Interviewer: What is the target, and where does the binder sit?

Designer: It is a ParB/sulfiredoxin domain-containing protein, possibly just one domain of it. A 64-residue minibinder lays three strands and a helix against a largely hydrophobic helical surface and its neighbouring loops. All structures and binding effects here are computed predictions, not measurements.

Interviewer: The target sequence is: MKEIHLSADQIITLSDYPPHHEQCLKIYFRIFQNGRGRIVPPVPVIHISTGIPFTKAHGKRAEKYNGLLTAFLESHPRAQYFLLDGTHRTTAAALTHNKVPVLLFKVDKDIKEARKLVEQGELFSLTAGGNSIKEAIKTLEKHFLKAMSFQTVIEKTERMVSEKVLPPYMTNFYNQK

The starting binder, our first baseline, is: MDFEFKEESKGSSIEMKFKGDRFRLILTSPSSSDLLKNLSIMKKILRRFARKKGFKVKIELRKT

Backbone model:
């Protein structure tokens, strides 16, 4: 299990919008804004080569879903990592023009190791995705079948900025670059 | 980089100070169970991870 850093356009984020827990976002924003991102716990991701959450279900909705996912991946060739958890940390990193610290899950052992560290309090909470790669991909499938939409971290962040759902100091900082 | 930050909003507040290898965070929150639960989770995770990275960390969650 390895910590790496990804750009906000490489990560396919979860569909919840807008973030409900503004205080967590504010705290991570200030940490990243001031160059202290190395204390931020990395967020869990899966690369598309490990699995893509297509559905094997039948019917119009399933066909529309698989079509949307295919079209999204074709239009976003850099977006090759699915986020399992940590939407506030990814948003804070993107708002401050930082790369996102991630834990890349490749095999079931990676997930089992991460859950052990969570239990010991040495890593982030990992409540989604079960205990295997197969379960993690199934969780993503269930989530996105409900949402019927896909977006990168950068697209979601830019949407928050344009829709003015963030404190002005965050949008002002993002726009200064 | 060293920084200090204070913000108050609708009965909650955030005070942060980062100096050298020392990080201090004071969170004051209304007694809403959802807000307190999420801040408590973040406090635990951030404190333990930052300590693992070699920082001297103090994080307090205060209820109003």
């Amino acid at each position: 299990m390895k910590e790496i850093h990804l750009s906000a356009d490489q990560i396919i984020t979860l569909s919840d919008y807008p973030p409900h827990h503004e205080q967590c976002l504010k705290i991570y924003f200030r940490i990243f804004q001031n160059g202290r991102g190395r204390i931020v716990p990395p967020v869990p991701v899966i690369h598309i080569s490990t699995g893509i959450p297509f559905t094997k279900a039948h019917g119009k909705r399933a066909e529309k879903y698989n079509g949307l996912l295919t079209a999204f991946l074709e239009s976003h060739p850099r977006a090759q990592y699915f986020l399992l958890d940590g939407t506030h940390r990814t948003t804070a990193a993107a708002l401050t023009h930082n790369k996102v610290p991630v834990l890349l899950f490749k095999v079931d052992k990676d997930i089992k190791e991460a859950r052990k560290l969570v239990e010991q309090g040495e890593l982030f909470s990992l409540t989604a995705g079960g205990n295997s790669i197969k379960e993690a991909i199934k969780t993503l499938e269930k989530h996105f079948l409900k949402a019927m939409s896909f977006q990168t971290v950068i697209e979601k962040t830019e949407r928050m900025v344009s829709e003015k759902v963030l404190p002005p100091y965050m949008t002002n900082f993002y726009n200064q670059k | 980089m060293d920084f200090e930050f204070k913000e108050e909003s609708k009965g909650s507040s955030i005070e942060m100070k980062f100096k050298g290898d020392r990080f201090r965070l004071i969170l004051t929150s209304p007694s809403s169970s959802d807000l307190l639960k999420n801040l408590s989770i973040m406090k635990k995770i951030l404190r333990r991870f930052a300590r693992k990275k070699g920082f001297k960390v103090k994080i307090e969650l205060r209820k109003t």

What happens with M16H/L46I in the binder?

Designer: M16, on the second strand, rests against target I27, R30 and I31, while L46, on the helix, meets target I31 and I39. The pair is predicted to destabilize the complex severely, and no reliable binding arrangement emerges. A polar ring and a differently branched side chain may both fit this hydrophobic patch poorly.

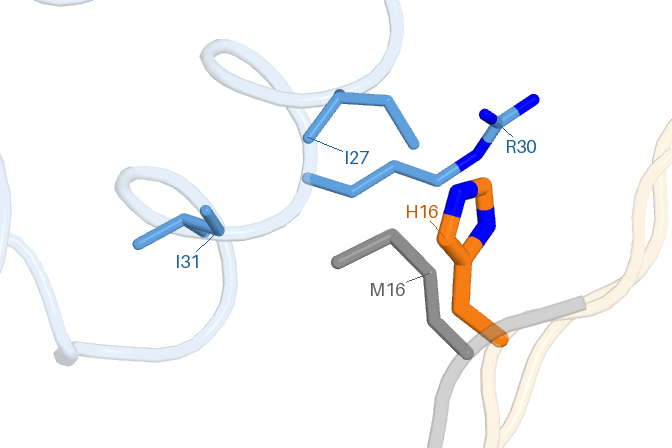
M16H near target I27, R30 and I31, with the old side chain gray, the new one orange and target residues blue. Only one of the repeated predictions is pictured each time, with dashes for its possible hydrogen bonds; some don't hold up in repeat predictions, and the text doesn't count them.

Interviewer: What about E7D/I45D?

Designer: E7, on the first strand, forms a salt bridge with target K26 and a hydrogen bond with Y169. The helix residue I45 lies against target P41, F124 and S125. The predicted effect is positive, and this becomes the baseline. D7 keeps the salt bridge but loses Y169. D45 still touches target F124 and now hydrogen-bonds to both the backbone and side chain of S125, suggesting that this loop rewards a polar partner.

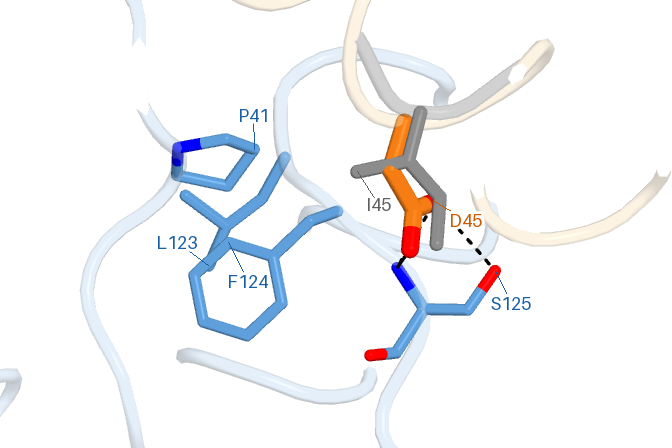
I45D beside target P41, L123, F124 and S125.

Interviewer: And F49S/K53N, both on the helix?

Designer: F49 covers target I39 through P42, while K53 only grazes target E3, R38 and I39. The design is predicted to bind better, so both edits carry forward. S49 hydrogen-bonds to the backbone of target I39 and touches P41, and N53 bonds to the backbone of R38. Short polar side chains seem to suit this exposed main chain, even though binder D2 loses its salt bridge to target R36.

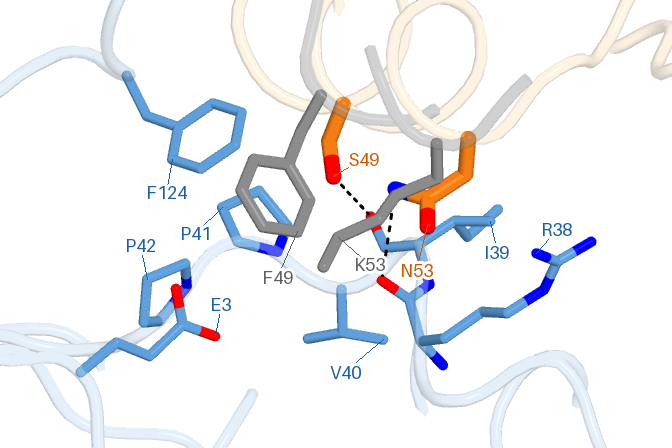
F49S/K53N with target E3, R38 through P42, and F124.

Interviewer: How does F18Q/F55I fare?

Designer: F18, on the second strand, contacts target I31, R36 and I39, and F55, in the loop after the helix, contacts R36 and I39. The change is predicted to be highly damaging. Q18 gains a hydrogen bond to target R36 but leaves both isoleucines, and I55 keeps only I39. One new bond probably cannot repay the lost hydrophobic cover.

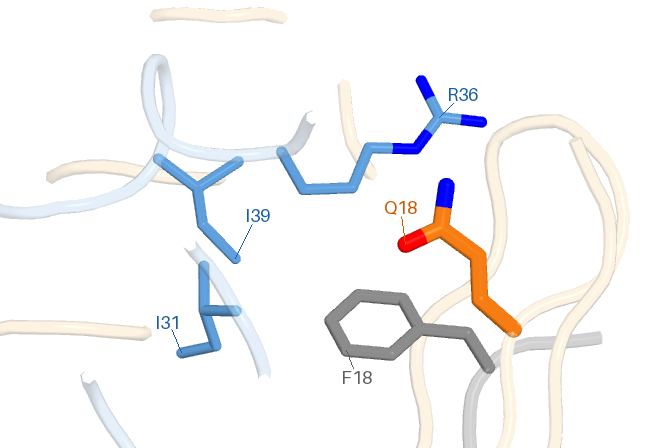
F18Q beside target I31, R36 and I39.

Interviewer: What does F5H/L35S/N38A/M42L do?

Designer: F5, on the first strand, leans on target R30. On the helix, L35 touches target H21, N38 hydrogen-bonds to it, and M42 sits against C24, I27 and Y28. The set is predicted to stabilize the complex and becomes the baseline.

H5 adds a hydrogen bond to target R30, S35 takes over the bond to H21, and A38 and L42 preserve the packing. Binder D34 also gains a hydrogen bond to target H20. Better polar pairing around an intact hydrophobic centre may explain the gain, though no single edit can be credited.

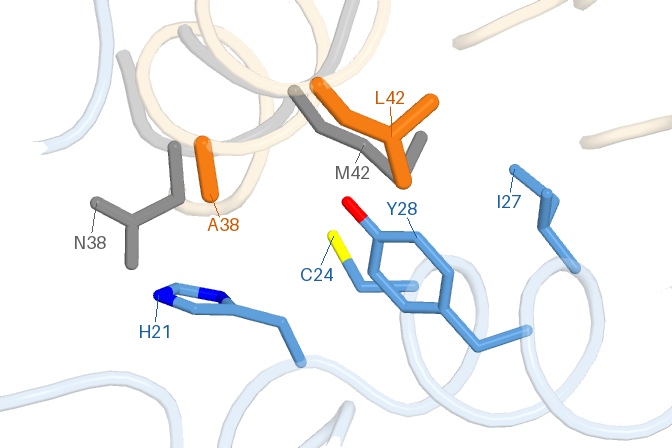
M42L and N38A with target H21, C24, I27 and Y28.

Interviewer: What of G20V/L25R/L39M/K44G?

Designer: These positions have little contact. G20, in a loop, skims target R36, and L25, on the third strand, skims I27. On the helix, L39 lightly meets target Q23, C24 and I27, and K44 has no consistent partner. The predicted effect is strongly negative, with no dependable placement of the binder. The contacts don't explain this, but the binder's fold may suffer from losing a loop glycine, gaining a helix glycine or burying a charge.

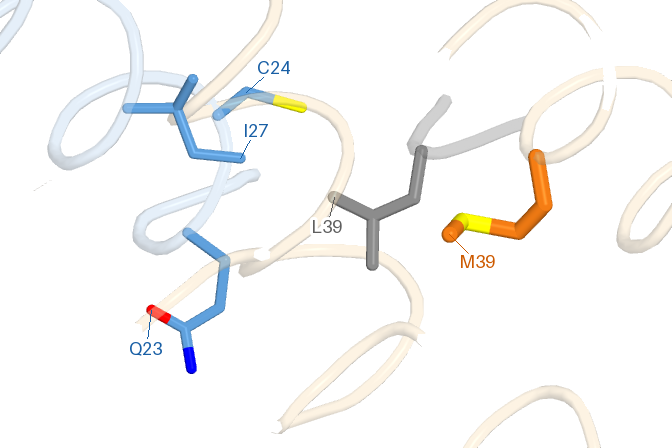
L39M near target Q23, C24 and I27, with the variant overlaid on the baseline's pose.

Interviewer: And M16R/A38G?

Designer: M16 spans target I27, R30 and I31, and A38 touches target H21. This design is predicted to bind far worse, and its position on the target is uncertain. Arginine would put a positive charge beside target R30 and two isoleucines, while glycine may loosen the helix. Both polar replacements for M16 appear in heavy losses, though neither comes alone.

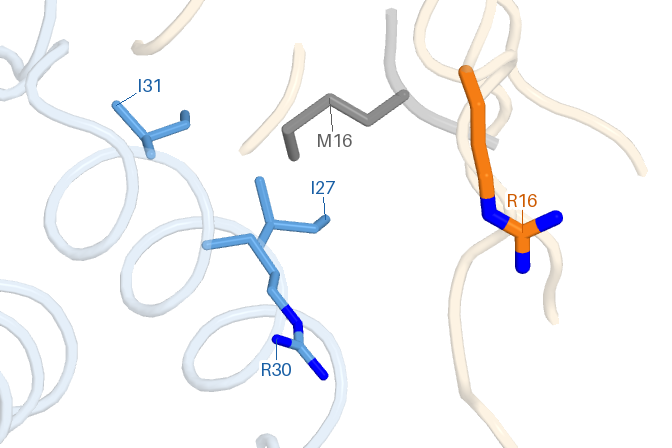
M16R near target I27, R30 and I31, with the variant superimposed on the baseline's pose.

Interviewer: What happens with F23L/D45N?

Designer: F23, on the third strand, contacts target I39. D45 touches target P41 and F124 and holds S125 through hydrogen bonds. The pair is predicted to destabilize the complex greatly. L23 shifts to target I31, a contact that binder M16 loses, and N45 retains only F124. Despite its similar shape, asparagine may not replace the carboxylate as a hydrogen-bond acceptor, and the smaller leucine may disturb the packing.

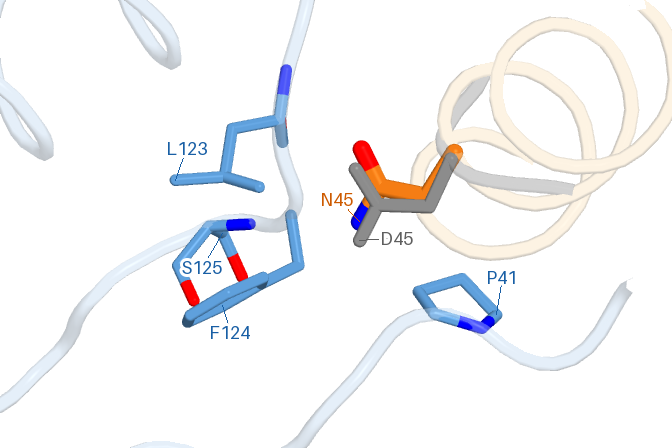
D45N beside target P41, L123, F124 and S125.

Interviewer: How about F3L/H5Q/R48Y/S49L?

Designer: On the first strand, F3 touches target N34 and H5 bonds to R30. On the helix, R48 forms a salt bridge with target E122 and S49 bonds to the I39 backbone. The edits are predicted to be very damaging, leaving no trustworthy model of the complex. Tyrosine cannot make that salt bridge, and leucine's side chain cannot hydrogen-bond, so several anchors probably go together.

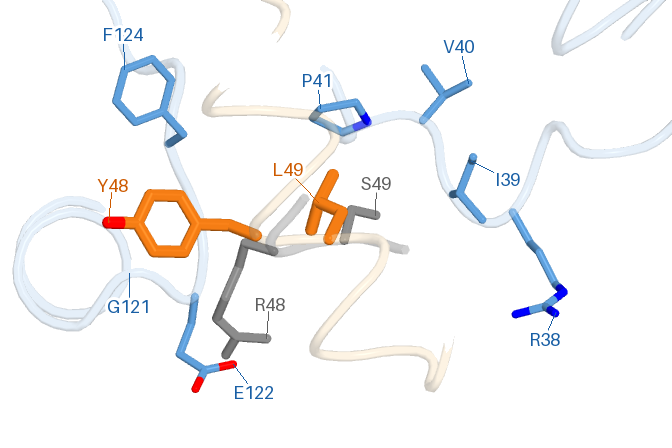
S49L and R48Y with target R38 through P41, G121, E122 and F124.

Interviewer: What is predicted for L27M/L39R/D45N/L46M?

Designer: L27, on the third strand, meets target I27, with L39 loosely alongside. D45 bonds to target S125, and L46 contacts I31 and I39. Predicted binding is much worse. M27 keeps its contact and M46 additionally reaches target Y28 and P41, but R39 only brushes Q23. N45 again lacks the bonds to target S125, and those to H20 and H21 disappear too. Extra packing apparently cannot offset losses at both polar edges.

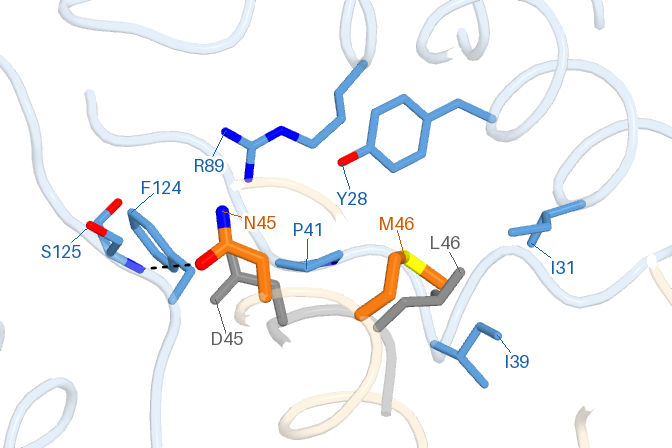
D45N and L46M with target Y28, I31, I39, P41, R89, F124 and S125.

Interviewer: And S35D/F55I?

Designer: S35 hydrogen-bonds to target H21, and F55 lies against target R36, R38 and I39. The pair is predicted to be tolerated, with no clear change, so the baseline stays. D35 keeps the bond, while I55 hardly reaches the target. Binder D34 loses target H20, but binder D2 regains its salt bridge to R36, which may compensate. This hints that F18Q was the costlier half of F18Q/F55I, although the baselines differ.

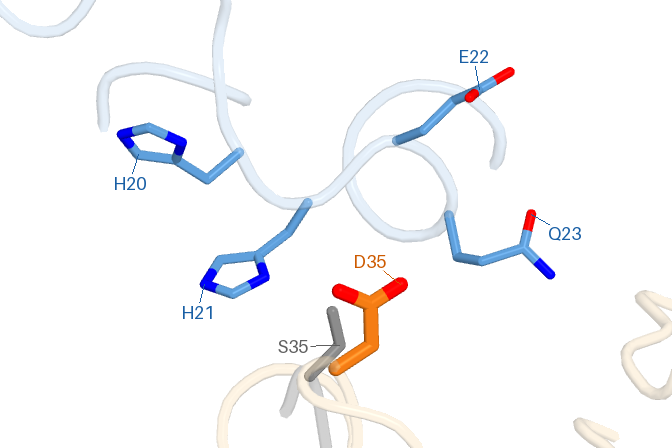
S35D beside target H20, H21, E22 and Q23.

Interviewer: What does F3Q/I41L/L42K/F55H do?

Designer: F3 touches target N34, and I41, on the helix, just grazes S125. L42 covers target C24, I27 and Y28, and F55 covers R36, R38 and I39. The predicted effect is sharply negative. Q3 keeps its contact, L41 has no steady partner, H55 retains only target I39, and K42 only C24. A charge on the hydrophobic surface that methionine and leucine both cover is a plausible cause.

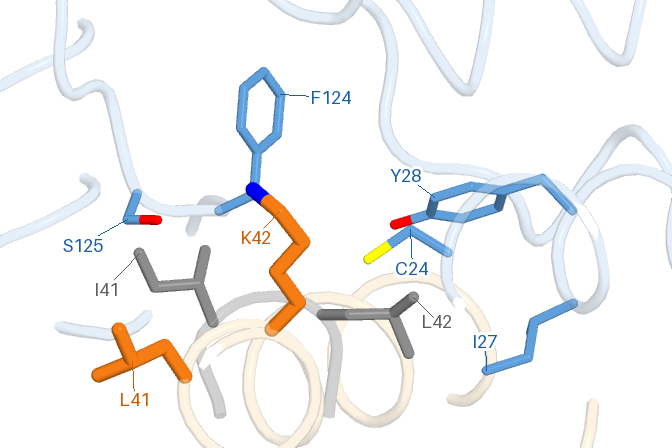
L42K and I41L with target C24, I27, Y28, F124 and S125.

Interviewer: How does L27N/L39R fare?

Designer: Binder L27 contacts target I27, and L39 sits at the fringe of target Q23, C24 and I27. The pair is predicted to be severely destabilizing, with no credible bound arrangement. Both edits put polar groups near target I27 and may also weaken the binder's core. Every design replacing L39 does badly, so it may matter more than its light contacts suggest.

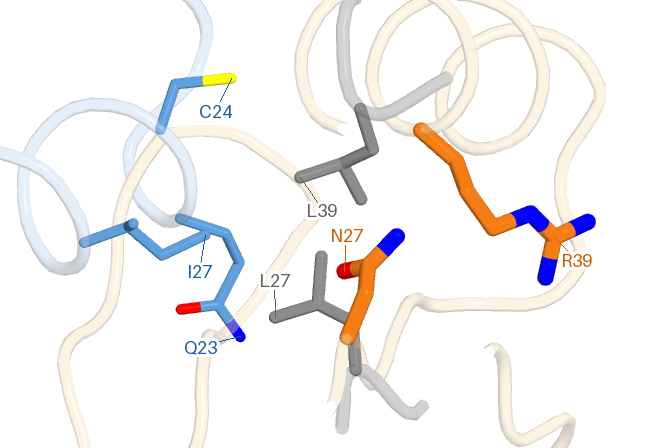
L39R and L27N near target Q23, C24 and I27, with the variant overlaid on the baseline's pose.

Interviewer: What about L27F/L42M/S49R/A50W?

Designer: L27 and L42 share target I27. S49 bonds to the backbone of target I39, and its helix neighbour A50 packs against that residue. The design is predicted to bind far worse. F27 moves to target Q23, M42 keeps the same partners, and R49 trades the I39 bond for one to the R38 backbone and a salt bridge to E3. W50 touches target I39, while binder F18 and F23 lose it, so the added bulk may push useful packing aside.

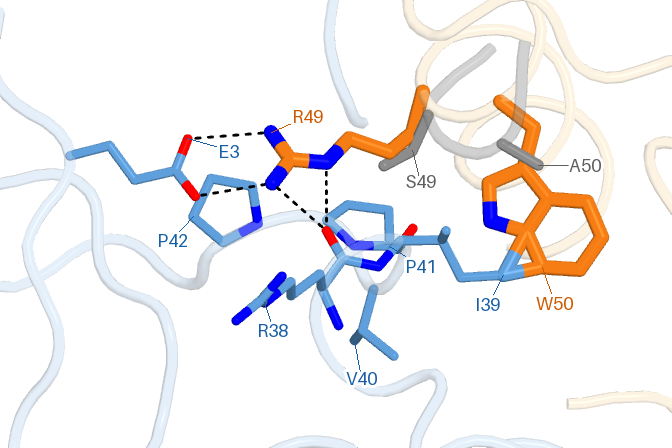
S49R/A50W with target E3 and R38 through P42.

Interviewer: And A38Y/I41S?

Designer: A38 touches target H21, and I41 is only just within reach of target S125. The change is predicted to be damaging, though less so than the other losses. Both new residues keep similar contacts, but binder D34 loses target H20 and binder S12 loses Q23. The tyrosine may crowd this edge, or serine may weaken the helix.

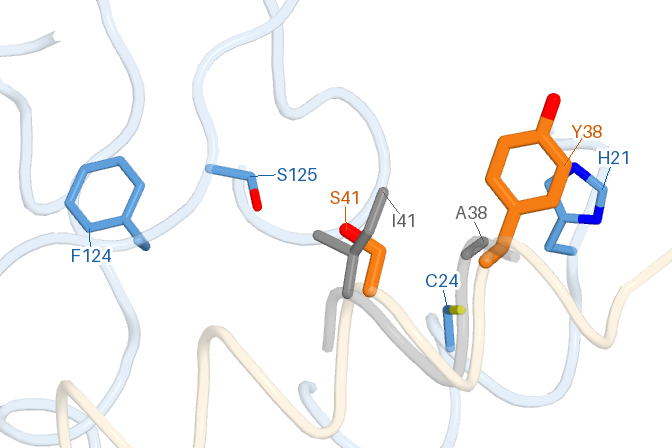
A38Y/I41S with target H21, C24, F124 and S125.

Interviewer: Which design is best overall?

Designer: The baseline carrying F5H/E7D/L35S/N38A/M42L/I45D/F49S/K53N. It is predicted to bind far better than the start, with a confidently modelled interface.

Its sequence is: MDFEHKDESKGSSIEMKFKGDRFRLILTSPSSSDSLKALSILKKDLRRSARKNGFKVKIELRKT

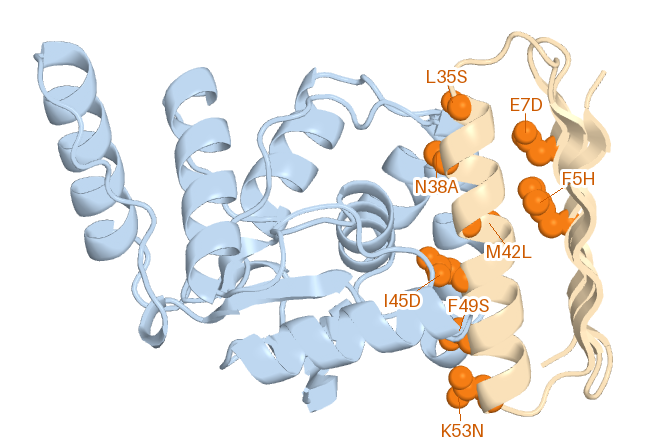
The whole final complex, with the target pale blue, the binder pale orange and the changed side chains as orange spheres.

Interviewer: What does this target want from a binder?

Designer: The predictions favor a hydrophobic centre ringed by mostly short polar side chains. Binder I14, M16, F18, F23, L27, L42 and L46 cover the patch formed by target I27, Y28, I31 and I39, with small alanines at binder positions 38 and 50.

Around it, they favor binder D45 bonding to target S125, S49 and N53 to the backbone of I39 and R38, and H5 to R30. Binder D34 pairs with target H20, and serine or aspartate at 35 with H21. Binder D7 and R48 supply opposite charges for target K26 and E122.

Since the edits come in groups, the cautions are inferences. The predictions disfavor polar or charged residues at binder positions 16, 18, 27, 39 and 42, asparagine in place of D45, bulky side chains at 38 and 50, and new glycines in the helix.